# Mutating a nanobody against a bacterial HIT domain protein

The target was a HIT domain-containing protein from Pseudomonadota. All structures and binding effects here were computed, not measured.

Target sequence: MASINGFNLHERLAADTLSLGRSRLCELRLMNDSTWPWVILVPMRAGIGEIYQLDEADQQRLLWESSELSRGMMVLFAGDKMNVAALGNMVPQLHLHHIVRFEGDPAWPAPVWGKQAPVAYDDAGLARVREQLAPVVAKLQS

Starting nanobody: EVQLVESGGGVVQPGGSLRLSCVASRIDISGYVMAWYRQTPGNQRDWLATITPGGDTKYADSVKGRFTVSRDNAKNTVYLQMNSLRPEDTALYYCRDFPLGYWGQGTLVTVSS

Predicted starting complex, target first:
């Protein structure tokens, strides 16, 4: 079996998202849709499509990283709900969405998928959201 | 630093109208969803209205038919036209952007006879 170096981010995830860096376990990706604060955790393990395929230590670490990311995002963006999902029908590589939802957001109360075309961040907005998220990302490296 | 500055609040009689403005600086709002909220003392902020970059709008039931959100991207400004005002509309009114989550200081609307 290939080493940890056998992990590669799926090309569709790479194309649709922007890097926020890495935690201890995950590559962190910002969904390039400015409609919602939307961060994806991708465990850096080769051949993993489902949570149950991670060993127990990695499953526990993923849950902690997901929980701390969610806490940080909800405080930063003053959300009404956090949506967390792993939807692998199009991109089989395990990736865990974290989406801050607001009563009155364009898709509320439905899931965000299929409601509108993505609206890309402009350079200034991207710089600002990266700056806002940086302390949360740093915490996940501990 | 990104700022959102609300204005246009004041004291009006029931049944009256006001137009609120939200002027943004150091962010171009044309690509962002913008929203209006209000807050009474001791309560959470309540969502009122949303406008997308494409101009689609959405309203809370409590204000539907009375309030209209609009935008003027050339002026980097979002508006809330409030008609048929009621005493229960008395609140501090805020705009915000999505997803960056900036809030202004708000503008006070008082509806009393």

Numbering runs sequentially along each chain, without an antibody scheme. The starting binder's CDR1 loop lay against target Ser34, Thr35 and Asp122, while CDR2 and framework Trp47 met the target loop from Glu103 to Trp108. CDR3 reached from target Phe102 to the helices bearing Phe77 and Arg128. Each variant was made from and compared with the reference, the best design so far.

Variant 1. G31K+V33D+G55S changed binder Gly31, whose backbone hydrogen-bonded to target Ser34, Val33, which touched target Thr35 and Pro106, and Gly55, which had no lasting contact. Predicted binding diminished sharply, and no reliable pose emerged. Burying a charge against the proline may have contributed.

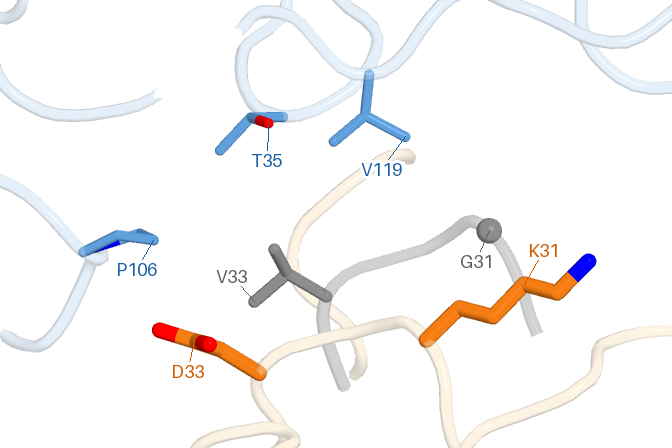
V33D and G31K near target Thr35, Pro106 and Val119, with old side chains gray, new ones orange and target residues blue. Throughout, dashed lines are the polar contacts of just the one model drawn; the description keeps to bonds found in a majority of the models.

Variant 2. F98L replaced a binder ring resting on target Phe102 and Asp105. It was predicted to boost binding and became the reference. Leucine kept both contacts, and binder Lys58 now reached target Pro106, so the smaller side chain perhaps let the surfaces settle closer.

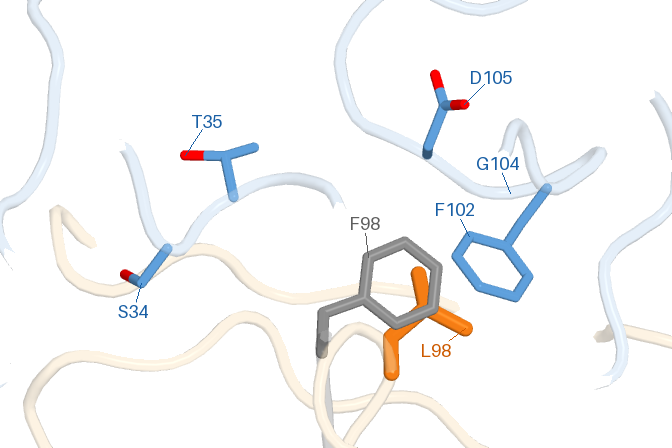
F98L beside target Phe102 and Asp105.

Variant 3. G31V+T50W altered binder Gly31, bonded to target Ser34, and Thr50, hydrogen-bonded to the target Gly104 backbone. The pair was predicted to diminish binding greatly. Both bonds survived and both side chains added packing, but binder Trp47 and Lys58 lost contacts along the target loop, suggesting that the new tryptophan crowded its neighbours.

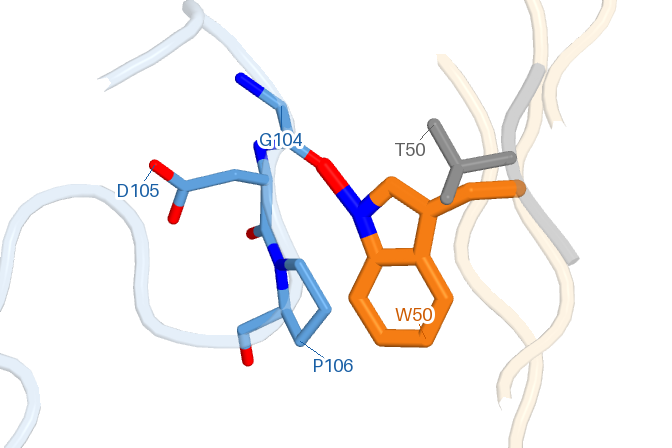
T50W beside target Gly104, Asp105 and Pro106.

Variant 4. Y32N+K58L+L98D replaced binder Tyr32, hydrogen-bonded to target Asp122, Lys58, bonded to the target backbone at Asp105 and Trp108, and Leu98, against target Phe102 and Asp105. Modelled binding diminished steeply, leaving the pose uncertain. Leucine's side chain cannot donate hydrogen bonds, and the new aspartate may have repelled target Asp105.

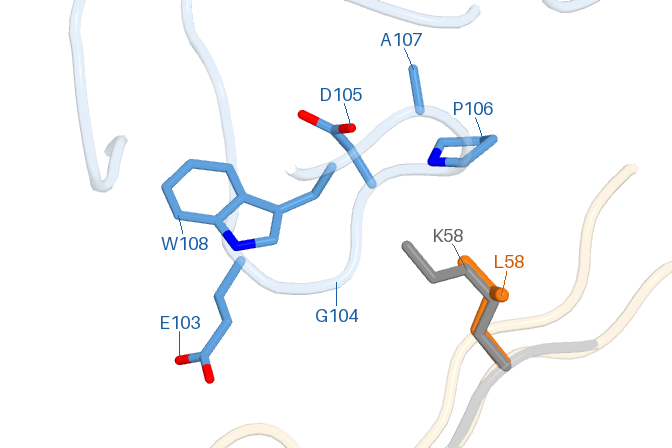
K58L laid onto the reference pose, near target Asp105, Pro106 and Trp108.

Variant 5. G31N+P99T+G101N changed binder Gly31, bonded to target Ser34, Pro99, against target Ser34 and Thr35, and the unengaged Gly101. Together they boosted predicted binding, giving a new reference. Each gained hydrogen bonding to the target backbone: Asn31 to Ala120, Thr99 to Ser34 and Thr35, and Asn101 to Leu76, with packing against target Phe77. These bonds plausibly helped, though no mutation could be credited alone.

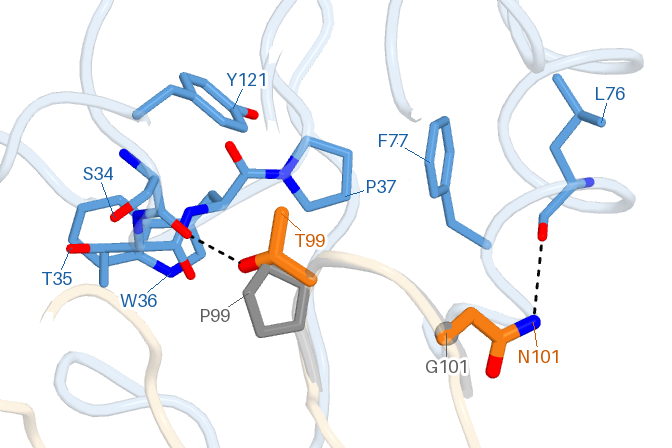
P99T and G101N near target Ser34, Thr35, Leu76 and Phe77.

Variant 6. N31Y exchanged the binder asparagine bonded to target Ser34 and Ala120. Predicted binding hardly moved, and the reference stayed. Tyrosine lost the Ala120 bond and took over binder Tyr32's packing against target Asp122, apparently an even trade.

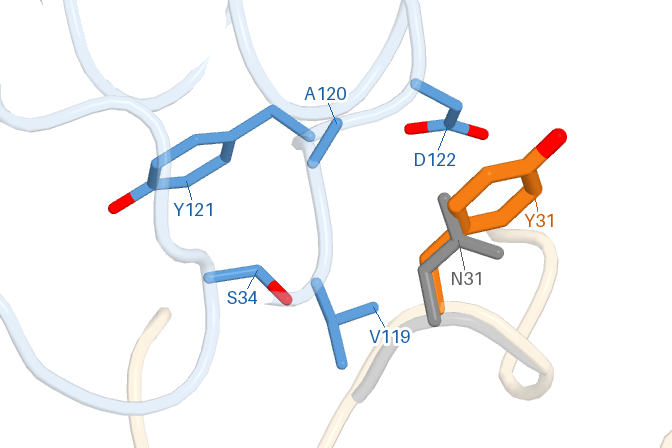
N31Y beside target Ser34, Ala120 and Asp122.

Variant 7. T52I+L100T+N101Y altered binder Thr52, against target Pro106, Leu100, whose backbone bonded to target Gln132, and Asn101, at target Leu76 and Phe77. Binding was predicted to diminish markedly. Binder Ile52 kept its contact, Thr100 only grazed the target, and Tyr101 took over the Gln132 bond while losing that to Leu76. Binder Asn31 and Arg96 also lost bonds, suggesting a wider shift.

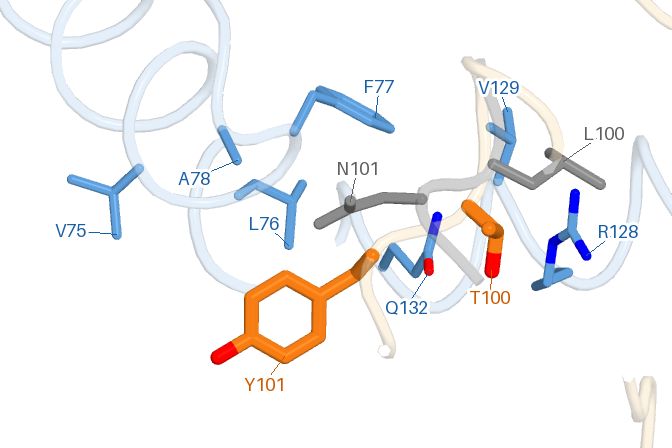
N101Y and L100T near target Leu76, Phe77, Arg128 and Gln132.

Variant 8. V33F enlarged the binder side chain lying against target Thr35 and Pro106. This alone greatly diminished computed binding. Phenylalanine touched the same partners, but binder Asn31, Tyr32 and Thr52 lost contacts, as though the ring propped the surfaces apart.

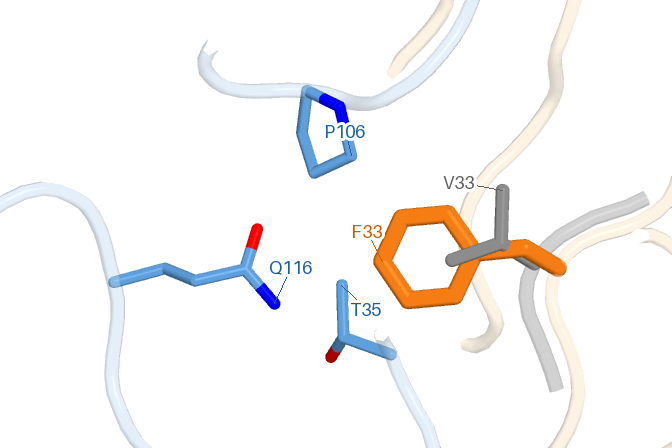
V33F beside target Thr35, Pro106 and Gln116.

Variant 9. R96V replaced the binder arginine that hydrogen-bonded to the target backbone at Phe77 and Ala78 and leaned on target Phe102. It was predicted to diminish binding severely, and the nanobody could not be placed reliably. Valine probably lacked the reach and hydrogen-bond donors to anchor CDR3.

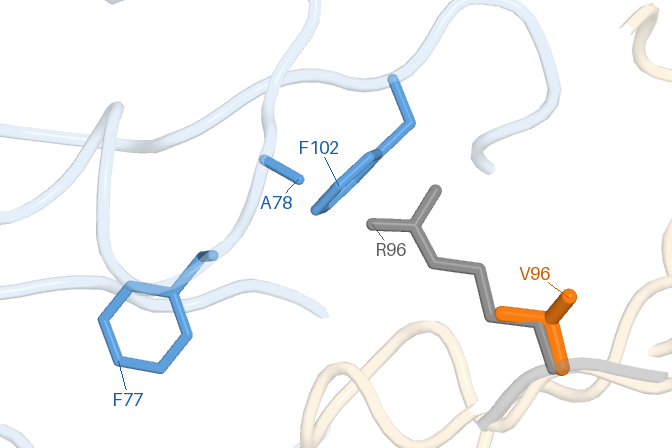
R96V laid onto the reference pose, near target Phe77, Ala78 and Phe102.

Variant 10. L98W+T99W+L100Q changed binder Leu98, against target Phe102 and Asp105, Thr99, bonded to target Ser34 and Thr35, and Leu100, bonded to target Gln132. Expected binding diminished sharply. Binder Trp99 made broad contact and Asp97 gained a salt bridge to target Arg128, yet binder Arg96 lost target Ala78 and Phe102. The added bulk may have dislodged that anchor.

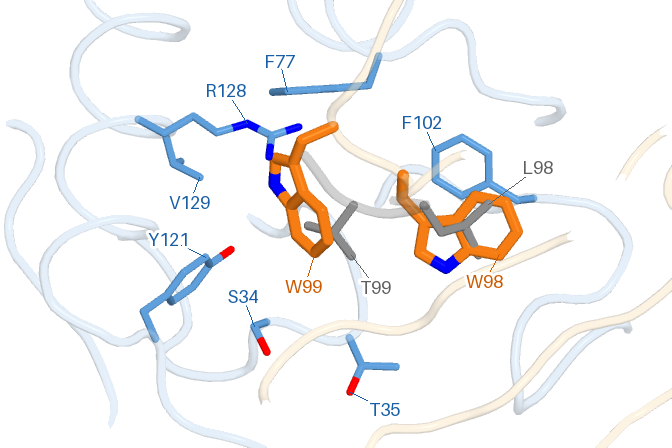
T99W and L98W among target Phe77, Phe102, Tyr121 and Arg128.

Variant 11. R96S+L98I+N101Y replaced binder Arg96, Leu98 and Asn101, which together covered target Leu76 to Ala78, Phe102 and Asp105. The combination was predicted to diminish binding heavily. Binder Ser96 and Tyr101 made no lasting contact, Ile98 merely brushed target Phe102, and binder Asn31 lost its bonds. Loosening CDR3 seemingly unsettled CDR1 too.

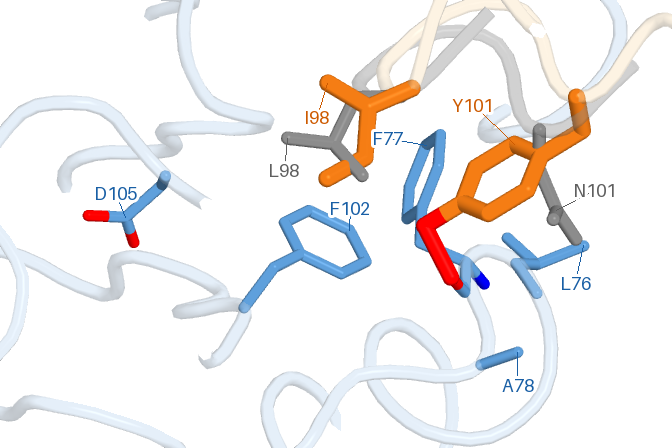
N101Y and L98I near target Leu76, Phe77 and Phe102.

Variant 12. Y32I+T50V+K58R altered binder Tyr32, against target Ser34, Tyr121 and Asp122, and binder Thr50 and Lys58, both bonded to target loop backbone. Predicted binding was greatly diminished. Binder Arg58 kept lysine's bonds and added target Gly104, but binder Val50 lost its bond and Ile32 disengaged. Those losses likely outweighed any gain.

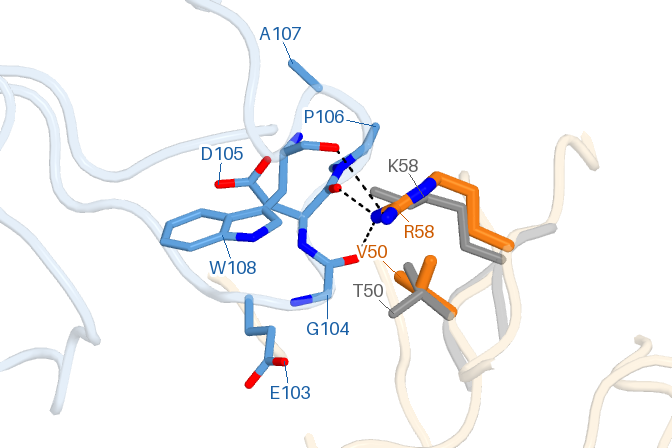
K58R and T50V beside target Gly104, Asp105 and Trp108.

Variant 13. Y32F removed the hydroxyl from the binder tyrosine that hydrogen-bonded to target Asp122. Modelled binding was essentially unchanged, so the reference stood. Phenylalanine lost that bonding but lay against target Ser34, Tyr121 and Gly125, suggesting that the ring mattered more than the hydroxyl.

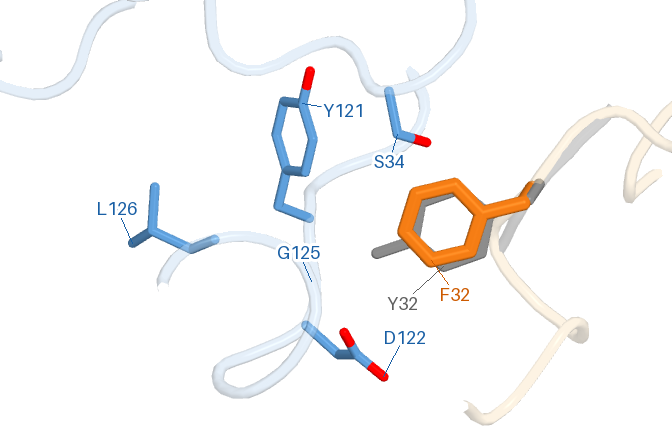
Y32F beside target Ser34, Tyr121, Asp122 and Gly125.

Variant 14. N31S+L98F+N101G changed the binder asparagines bonded to target Ala120 and Leu76, and the leucine against target Phe102. These mutations were predicted to diminish binding steeply. Both bonds vanished, as did binder Arg96's bond to target Ala78. Binder Phe98 added contact with target Gly104, apparently too little to compensate.

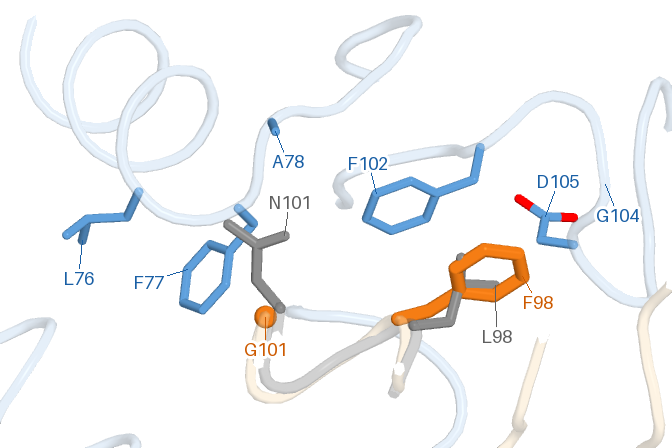
L98F and N101G near target Leu76, Phe77, Phe102 and Gly104.

Variant 15. D28G+T99P replaced binder Asp28, which only skimmed target Asp122, and Thr99, bonded to the target backbone at Ser34 and Thr35. The pair was predicted to boost binding and became the reference. Binder Gly28 had no stable partner, while Pro99 rested on target Ser34, Thr35 and Trp36 without those bonds. The contacts did not explain the gain; loop shape may have improved.

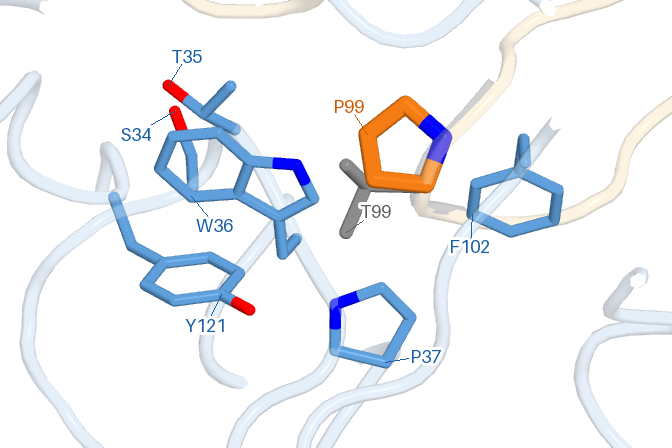
T99P beside target Ser34, Thr35 and Trp36.

Variant 16. N31T+N101G altered binder Asn31, at target Ser34, Val119 and Ala120, and Asn101, at target Leu76 and Phe77. Computed binding diminished sharply. Threonine kept the Ser34 and Val119 contacts, and glycine scarcely reached Phe77. Losing the bonds to target Ala120 and Leu76 was the likely cost.

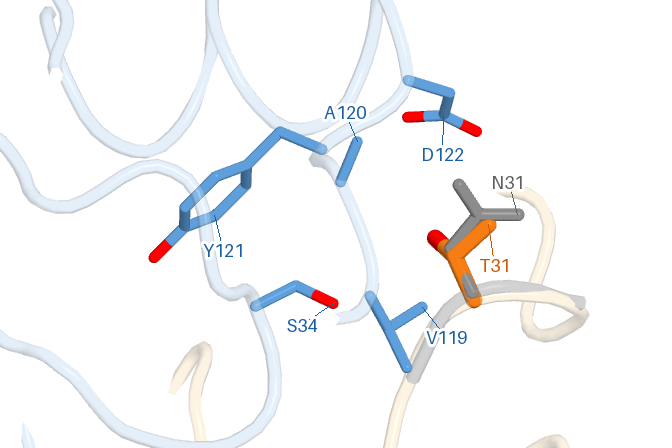
N31T beside target Ser34, Val119 and Ala120.

Variant 17. V33I+N101G changed binder Val33, against target Thr35 and Pro106, and Asn101, at target Leu76 and Phe77. Binding was predicted to diminish. Isoleucine kept valine's partners, but glycine made no lasting contact, and binder Lys58, Leu98 and Pro99 lost some packing. Either the extra bulk or the missing asparagine could have been responsible.

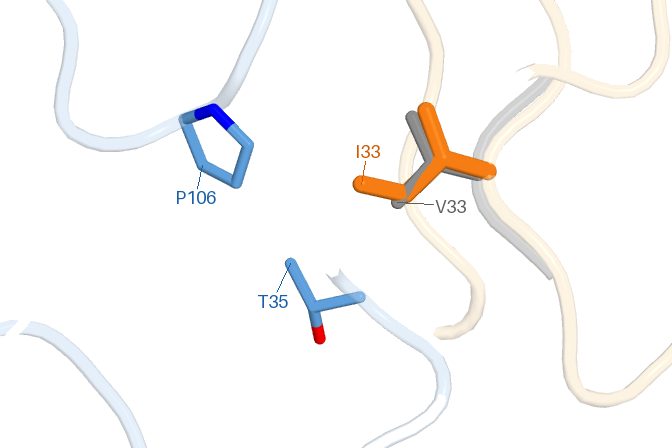
V33I beside target Thr35 and Pro106.

Variant 18. L100F replaced the binder leucine whose backbone bonded to target Gln132. Predicted binding stayed about level, and the reference was retained. Phenylalanine kept the bond and reached target Tyr121, Gly125, Arg128 and Val129, but binder Val2 and Pro99 lost contacts, perhaps cancelling the benefit.

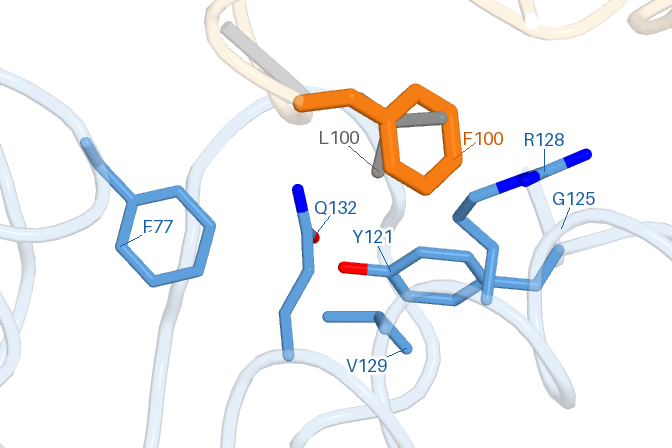
L100F among target Tyr121, Arg128, Val129 and Gln132.

The best design was variant 15, carrying D28G+G31N+F98L+G101N relative to the start, over which it was predicted to boost binding greatly. Its interface was modelled with confidence.

Final sequence: EVQLVESGGGVVQPGGSLRLSCVASRIGISNYVMAWYRQTPGNQRDWLATITPGGDTKYADSVKGRFTVSRDNAKNTVYLQMNSLRPEDTALYYCRDLPLNYWGQGTLVTVSS

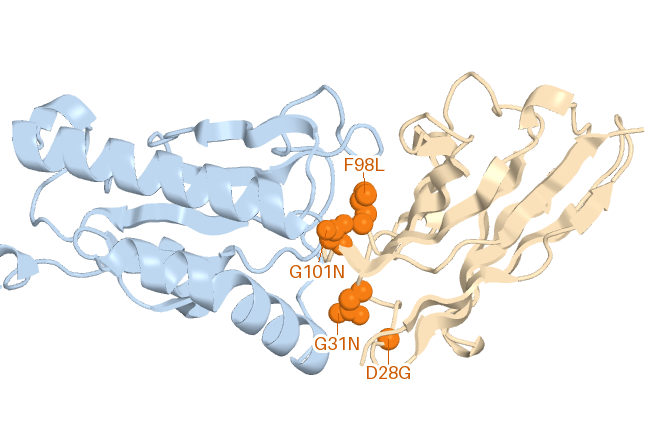
The final complex, with the target pale blue, the binder pale orange and side chains differing from the start as orange spheres.

Overall, the predictions favored side chains that hydrogen-bond to this target's exposed backbone. Binder Arg96, reaching target Phe77 and Ala78, had the clearest support. Binder Asn31 (to target Ala120), Asn101 (to target Leu76), Thr50 (to target Gly104) and Lys58 (to target Asp105 and Trp108) fitted the pattern, though their support came from combined mutations, and tyrosine served about equally at position 31.

Between these anchors, the predictions favored compact nonpolar binder residues, namely Val33, Leu98 and Pro99, along with an aromatic ring at 32 and either leucine or phenylalanine at 100. They disfavored valine at 96, phenylalanine at 33 or 98, and combinations that removed Asn101, put aspartate at 33 or 98, or put tryptophan at 50, 98 or 99. Extra contact from a larger side chain brought no predicted benefit when neighbouring residues lost their hold.